# Reading a nanobody interface with a YopX family protein

The starting design is a nanobody that sits against its target, a YopX family protein from Lactobacillales, using all three CDR loops and part of its framework.

Target sequence: MATMIKFRAWNGYRKIMADYVSAIQNGDTQGTPSSVNVIVDGKNETWDIKNDDVELLKFTGLKDMNGKDIYEGDILENRKYRSTVKFANGKFLADVVGTISRFDLIGETHGSKVIGNVHQNPEISEE

Starting nanobody: QVQLQESGGGLVQAGGSLRLSCAASGSLFGLVQLGWYRQAPGKEREQVAGIASLGGTVYADSVKGRFTISRDNDTVYLQMNSLKPEDTAVYYCAALFLRGGSSSNFKTYWGQGTQVTVSS

The two are predicted to dock like this:
């Protein structure tokens, strides 16, 4: 699937992260997605995008220093600071927590590890 | 700036088979699912099948076991077997994109459609 992106799903109602999204369904004639089929702890579930407050989080194509996949919304930590992974202007960025500093994610992966994400660990991303 | 080029429609007898193809090209960043919708006369357009980035599929209940969606790079196929008159519709290729930041912000692009007619 060289062109298509993979992603995870956050259920904002239940406060859980799916491992990944397996398929997307729509419930209207305009092709707007209404639900997603997800894998959670190896099991299939279907989440209503609106009622379950679903947010999709893109895979960045990059790995942290330990070889762990980095996703949108992840929190990275190196020897000096923590940052959050965001997508803007066609690329993934690392926003340094507690500052206005923003770096290209590519330059941050070598010395950083994923320590959580903004949904499951909001206390470490917003100070 | 996404182009979807469909082919494979036509007239077929009930019980027959057709294979639809759709090639996606252009600006494909953010593409999350390719698939097929259909619209029969007097009915609303409905999702028939979709295939996502990890190979996961979705099918309408009315076509499960008869239709198979598959993908080769940016080309998606719909193999339609055991066709019924109820499958008669214009079939649309659809490309689903996830646009922008951390919020779900979907955009669907449509092909021009290809007519499938199943005679009894």
């Amino acid at each position: 699937m060289a062109t298509m992106i993979k992603f995870r799903a956050w259920n904002g109602y239940r406060k859980i992260m799916a491992d990944y999204v397996s398929a997307i369904q729509n419930g209207d004639t305009q092709g707007t997605p209404s639900s997603v089929n997800v894998i959670v702890d190896g099991k299939n579930e279907t989440w209503d995008i609106k009622n379950d407050d679903v947010e999709l989080l893109k895979f960045t194509g990059l790995k942290d220093m330990n070889g762990k996949d980095i996703y949108e919304g992840d929190i990275l930590e190196n020897r000096k600071y923590r940052s959050t992974v965001k997508f803007a202007n066609g690329k993934f960025l690392a926003d340094v927590v507690g500052t206005i500093s923003r770096f290209d994610l590519i330059g941050e992966t070598h010395g950083s590890k994923v320590i959580g994400n903004v949904h499951q660990n909001p206390e470490i991303s917003e100070e | 700036q996404v182009q979807l080029q469909e082919s494979g429609g036509g007239l077929v007898q009930a019980g027959g088979s057709l294979r639809l193809s759709c090639a996606a090209s252009g600006s494909l960043f953010g593409l999350v699912q390719l698939g097929w919708y259909r619209q029969a006369p007097g009915k609303e357009r409905e999702q028939v099948a979709g295939i996502a980035s990890l190979g996961g599929t979705v099918y309408a209940d009315s076509v499960k076991g008869r239709f198979t969606i598959s993908r080769d790079n940016d080309t998606v196929y719909l193999q339609m077997n055991s066709l019924k008159p109820e499958d008669t519709a214009v079939y649309y290729c659809a490309a689903l994109f996830l646009r922008g930041g951390s919020s779900s912000n979907f955009k669907t692009y449509w092909g021009q459609g290809t007519q499938v007619t199943v005679s009894s």

Numbering runs sequentially along each chain, without an antibody scheme. CDR1 lies along target residues T3 to F7 and reaches I24. CDR2 meets the target around K6, Y20 and A23, CDR3 covers its P33, L56 and K58, and the framework rests on its N26 to G31 stretch.

All structures and outcomes here are computed: each verdict comes from a model's assessment of the predicted interface, with no experiment behind it. Each round makes substitutions in the template, the best nanobody so far.

## Round 1: G30->K + G56->S

G30 only grazes target I5, and G56 grazes target S22 and A23. What happens when both gain side chains?

The variant ranks lower than the template and cannot be placed confidently on the target. Either site might be short of room, but no contacts are available to test that idea.

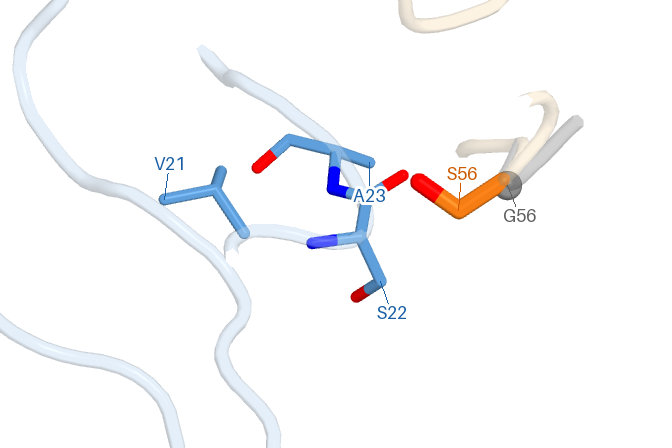
G56->S is overlaid on the template's pose near target V21, S22 and A23, with the old residue gray, the new one orange and the target blue. These views use one predicted model apiece and draw its polar contacts as dashes; the text follows the consensus of the predictions, so the two can differ.

## Round 2: Q33->Y + L54->I + T108->F

Q33 packs against target I24 and hydrogen-bonds to its backbone, T108 bonds to the backbone of target G31, and L54 touches target K6 and Y20. How do two rings and a leucine isomer fare?

They are predicted to be deleterious, and no reliable pose emerges. Phenylalanine cannot make a side-chain hydrogen bond as threonine does, which may be part of the cost.

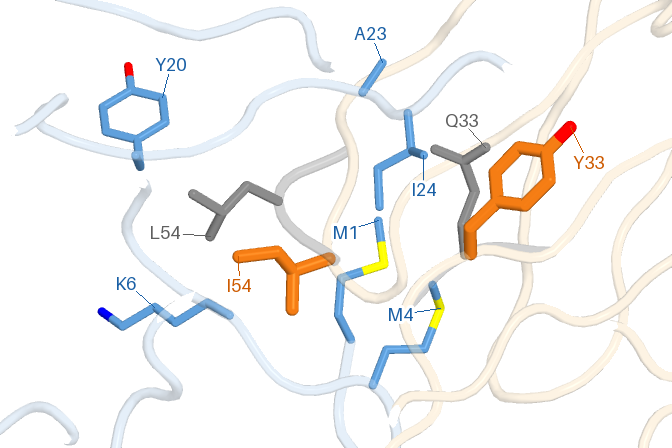
L54->I and Q33->Y are laid onto the template's pose beside target K6, Y20 and I24.

## Round 3: L54->G + T57->N + L96->F

L54 rests on target K6 and Y20, T57 brushes target S22 and A23, and L96 lies against target I24 and P33. What comes of redistributing their bulk?

The nanobody is predicted to bind more weakly, with its placement uncertain. Glycine gives up side-chain packing, while phenylalanine may crowd a space that suits leucine.

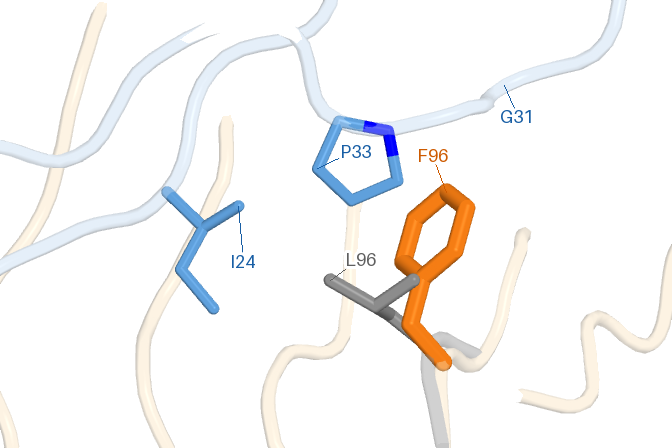
L96->F is superposed on the template's pose with target I24, G31 and P33.

## Round 4: A52->P + F106->L

A52 lightly touches target M4, S22 and A23, and F106 covers target P33, I49 and L56. Do proline and leucine suit these places?

This pair ranks lower and yields no dependable complex. Proline might strain CDR2, and leucine may cover the hydrophobic patch less fully than a ring.

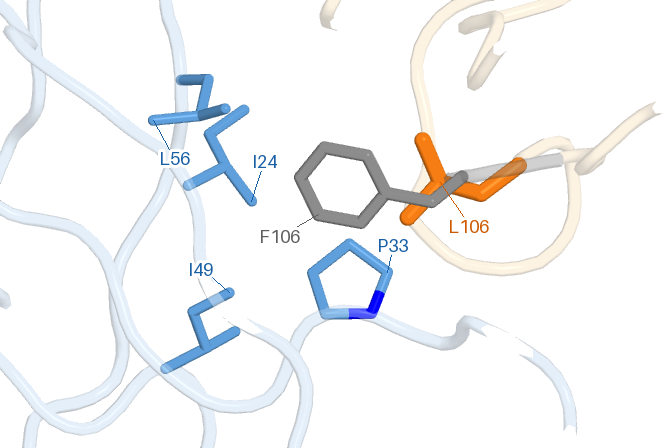
F106->L is set in the template's pose among target P33, I49 and L56.

## Round 5: V32->A + G100->K

V32 sits against target I5 and F7, and the backbone of G100 hydrogen-bonds to target K58. What follows from trimming one and charging the other?

Predicted binding is worse, and the pose is unresolved. Alanine probably leaves a gap, and the new lysine could repel target K58.

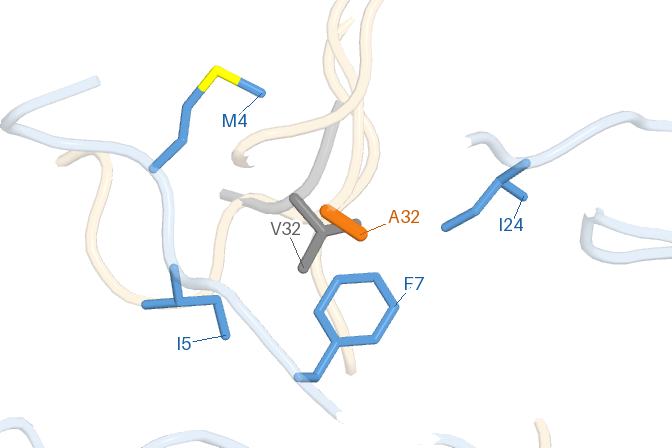
V32->A is overlaid on the template's pose by target I5, F7 and I24.

## Round 6: Q33->Y + T108->N

Q33 and T108 hydrogen-bond to the target backbone at I24 and G31, respectively. How do other polar side chains compare?

The combination is predicted to be deleterious, leaving no trustworthy pose. Hydrogen bonds depend on reach and angle, so polarity alone may be insufficient.

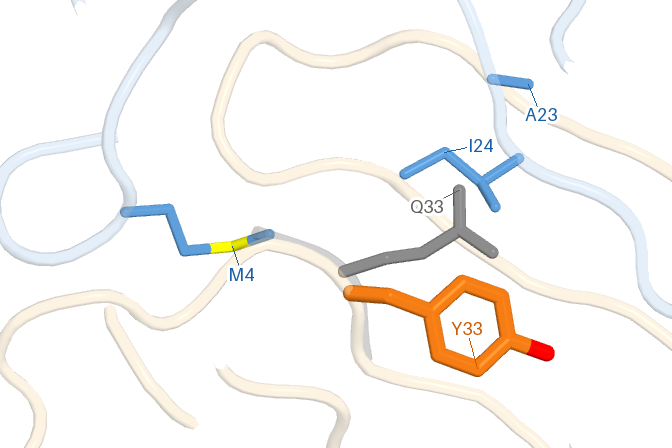
Q33->Y is placed in the template's pose near target M4, A23 and I24.

## Round 7: L96->Y + S102->T

L96 contacts target I24 and P33, while S102 skims target E55. What does extra size do here?

The design ranks lower, with no settled placement. Both aromatic replacements of L96 appear in losing variants, which suggests limited room, though neither is tested alone.

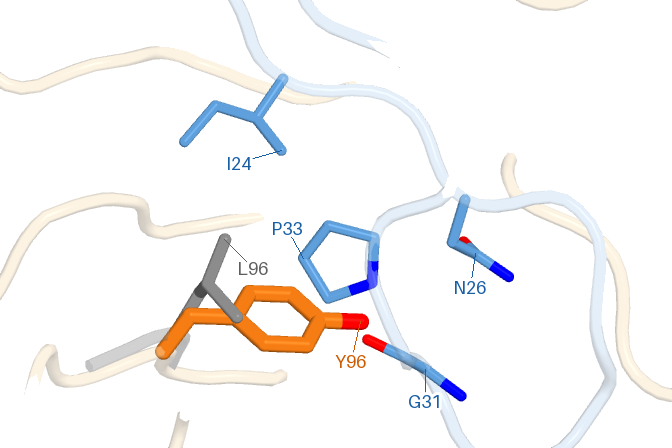
L96->Y is laid onto the template's pose beside target I24, N26 and P33.

## Round 8: A52->F + F106->I

A52 sits at the edge of target M4, S22 and A23, and F106 presses on target P33, I49 and L56. What if CDR2 gains a ring while CDR3 loses one?

The variant is predicted to bind worse, and its contacts are uncertain. As in round 4, crowding at position 52 or poorer coverage at 106 could be responsible.

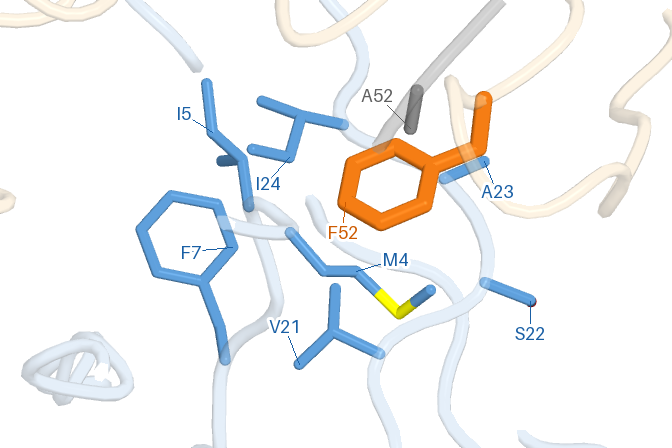
A52->F is shown with target residues including M4, S22 and A23.

## Round 9: F29->I + L31->F + G101->R

F29 touches target F87. L31 lies on target M4 and pairs backbones with target I5, while G101 just reaches target K58, E72 and F87. How do reshaped hydrophobic residues and a positive charge fare?

Together they rank lower, without a convincing pose. A ring at 31 might disturb the backbone pairing, and arginine might be unwelcome near target K58.

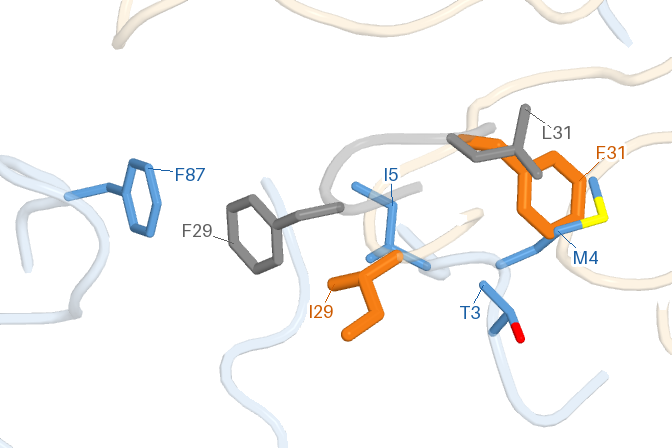
L31->F and F29->I are superposed on the template's pose with target M4, I5 and F87.

## Round 10: V32->I + G101->E

V32 meets target I5 and F7, and G101 has only glancing contact with target K58, E72 and F87. What do an extra carbon and a negative charge bring?

The nanobody is predicted to bind more tightly and becomes the template. I32 keeps valine's partners and adds target I24, E101 packs against target A88, and binder S103 gains a hydrogen bond to target E55. Fuller packing or a better seated CDR3 could explain the gain.

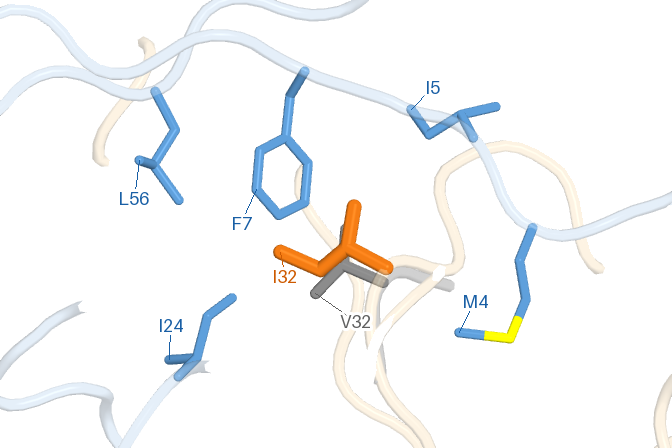
V32->I is shown among target I5, F7 and I24.

## Round 11: G30->N + I32->V + S103->N

G30 brushes target I5, and I32 touches target I5, F7 and I24. S103 hydrogen-bonds to target E55 and rests against it and L56. What happens with two asparagines and a return to valine?

This variant ranks higher, and all three substitutions carry forward. N30 packs against target I5, V32 gives up target I24, and N103 bonds to the backbone of target L56 instead of to E55.

Elsewhere, binder L28 and R71 engage target A2, and binder S53 meets target K6. Binder F29 leaves target F87 and F92, and binder D74 loses its bond to target T3. The new contacts plausibly outweigh the losses, and isoleucine at 32 appears dispensable.

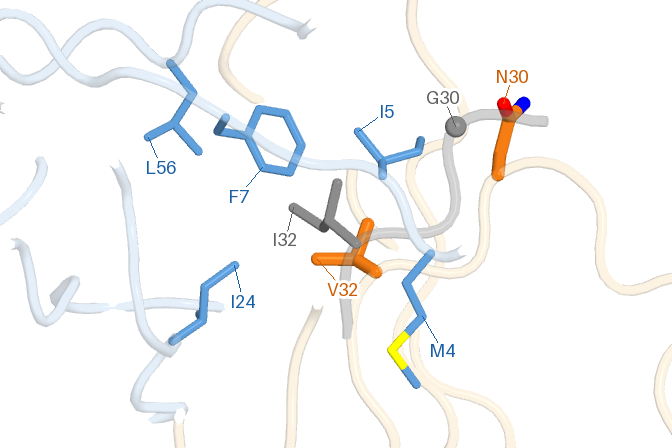
I32->V and G30->N appear beside target M4, I5, F7 and I24.

## Round 12: Q33->V + V58->L

Q33 holds target I24 through packing and a bond to its backbone, and V58 lies on target A23 and Q25. How does a more hydrophobic pair do?

It ranks far lower, and no credible pose is found. Valine cannot supply glutamine's hydrogen bond, a likely cost, though L58 may also crowd its neighbours.

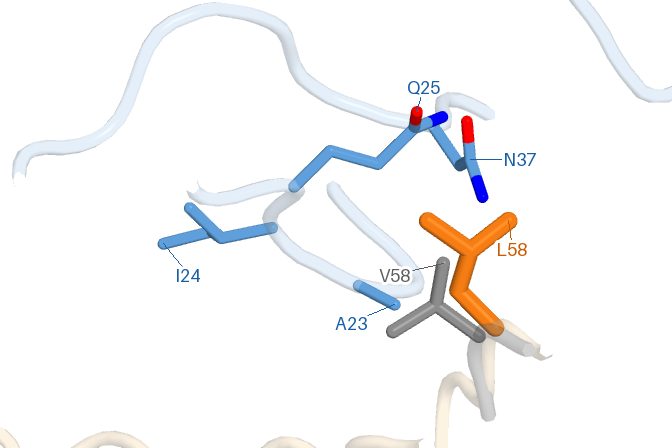
V58->L is overlaid on the template's pose near target A23, Q25 and N37.

## Round 13: L31->K + L34->I

Both leucines press against target M4, and L31 also pairs backbones with target I5. What is the effect of adding a charge and shifting a branch?

Binding is predicted to be much weaker, with the arrangement left unclear. Methionine favors nonpolar neighbours, so a lysine beside it may pay heavily for shedding water.

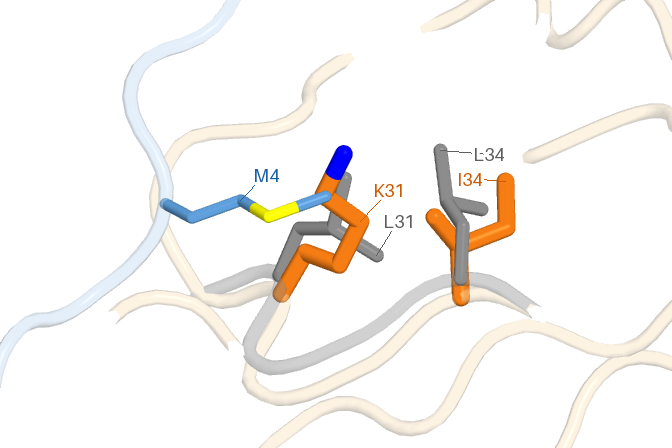
L31->K and L34->I are set in the template's pose next to target M4.

## Round 14: L31->F + N103->R

L31 contacts target M4 and I5, and N103 hydrogen-bonds to the backbone of target L56. Do larger side chains help or hurt?

They are predicted to be strongly deleterious, and the complex is poorly defined. Phenylalanine at 31 again accompanies a loss, but arginine could also be too long to preserve asparagine's bond.

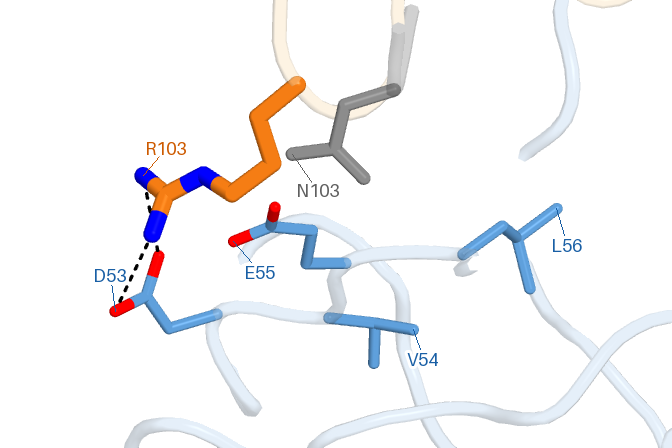
N103->R is shown with target D53, V54, E55 and L56.

## Round 15: L28->G + F106->Y + T108->L

L28 touches target A2, F106 covers target P33 and L56, and T108 bonds to the backbone of target G31. What results from removing one side chain, adding a hydroxyl to another and making the third nonpolar?

The design ranks far below the template and has no reliable placement. Lost packing, a buried hydroxyl and a missing hydrogen bond are all possible causes.

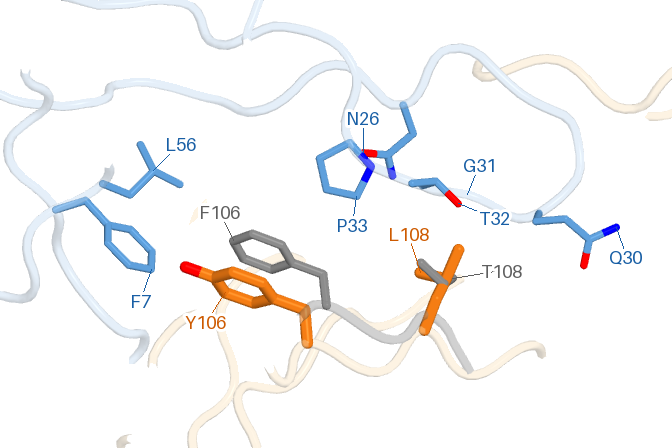
F106->Y and T108->L are laid onto the template's pose by target G31, P33 and L56.

## Round 16: F29->S + A52->G

F29 now has no consistent target partner, and A52 only grazes target M4, S22 and A23. What happens when both shrink?

The pair is predicted to be beneficial and enters the template. S29 likewise finds no lasting partner, and G52 just brushes target M4 and S22, so these contacts do not explain the gain. A preference for little bulk at 52 would fit the losses with proline and phenylalanine, but S29 could matter as much.

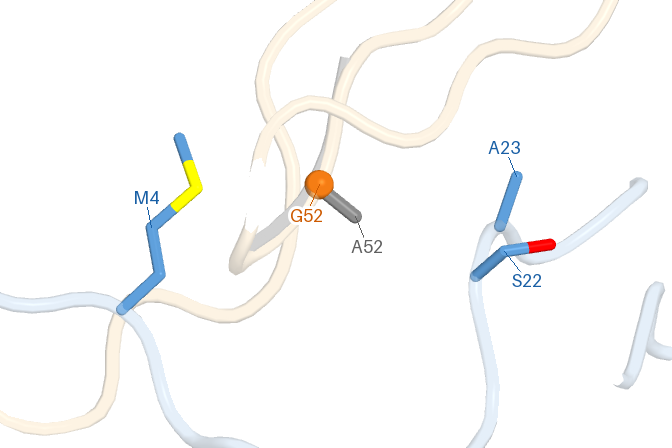
A52->G is shown beside target M4, S22 and A23.

## Round 17: L31->M + Q33->M

L31 lies along target M4 and I5, and Q33 bonds to the backbone of target I24. How does flexible methionine serve at both sites?

The variant is predicted to bind far more weakly, and its pose is doubtful. Methionine approximates glutamine's length but lacks its amide, and it may fit target M4 less snugly than leucine.

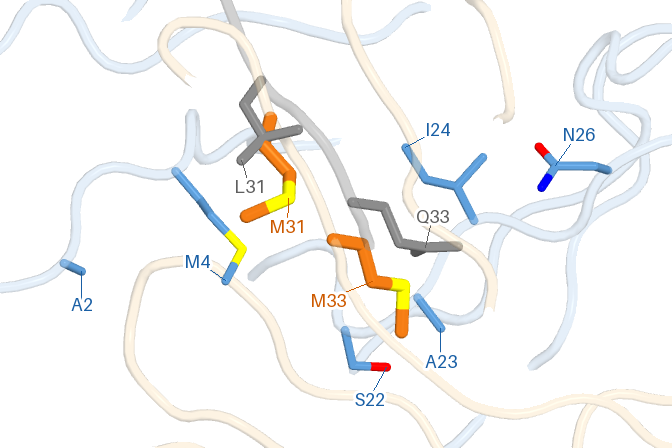
L31->M and Q33->M appear with target residues including M4, A23 and I24.

## Round 18: T57->I + F106->I

T57 skims target S22, A23 and N37, while F106 rests on target P33 and L56. What does isoleucine do in each place?

The result ranks much lower, with no dependable contacts to inspect. Every variant replacing F106 loses ground, which suggests that its flat, nonpolar ring matters, although other substitutions always come along.

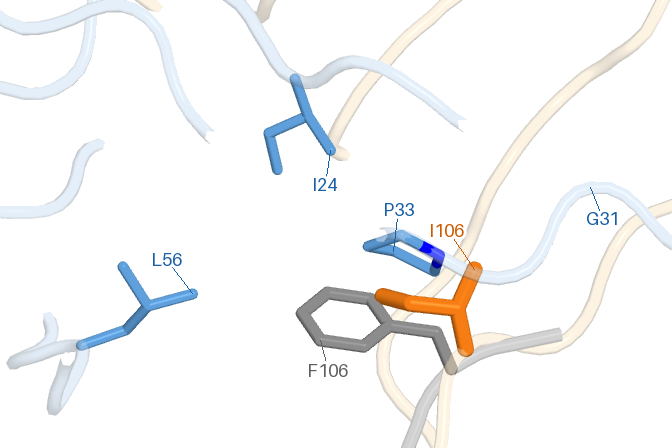
F106->I is superposed on the template's pose among target I24, P33 and L56.

## The resulting design

The best design is the template from round 16, which ranks far higher than the start and has a confidently predicted interface. It carries F29->S + G30->N + A52->G + G101->E + S103->N.

Final nanobody: QVQLQESGGGLVQAGGSLRLSCAASGSLSNLVQLGWYRQAPGKEREQVAGIGSLGGTVYADSVKGRFTISRDNDTVYLQMNSLKPEDTAVYYCAALFLRGESNSNFKTYWGQGTQVTVSS

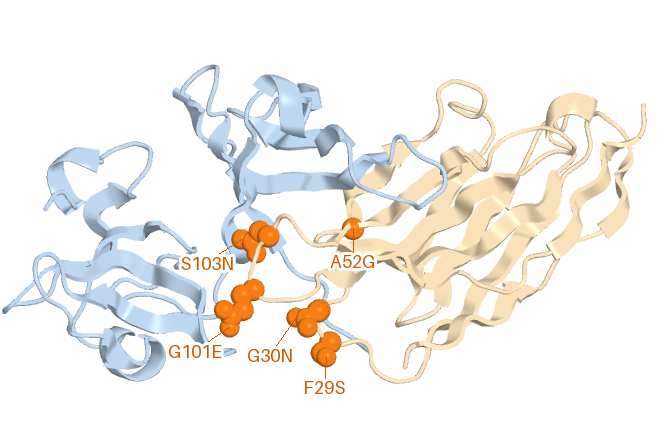
The whole final complex shows the target in pale blue and the binder in pale orange, with side chains that differ from the start as orange spheres.

## What this target wants from a binder

Since no substitution is tested alone, preferences at single positions are inferences. The predictions favor keeping the hydrophobic centre: L31 and L34 on target M4, valine or isoleucine at 32 on target I5 and F7, L96 on target I24 and P33, and F106 on target P33 and L56. Binder L54 and V58 extend the packing, while framework Y37, Q47 and W110 hold the target's N26 to G31 stretch.

They also favor polar side chains that reach the target's backbone: Q33 to target I24, T108 to target G31 and N103 to target L56. In the final model, N103 additionally bonds to target K58 and E72, and E101 to the backbone of target N89 and G90. The retained changes lie where the starting contacts are mostly light, including asparagine at 30 and small residues at 29 and 52.

The predictions disfavor variants that replace binder L31, Q33, F106 or T108, put aromatic rings at 52 or 96, shrink 32 to alanine, or add positive charge to CDR3 near target K58.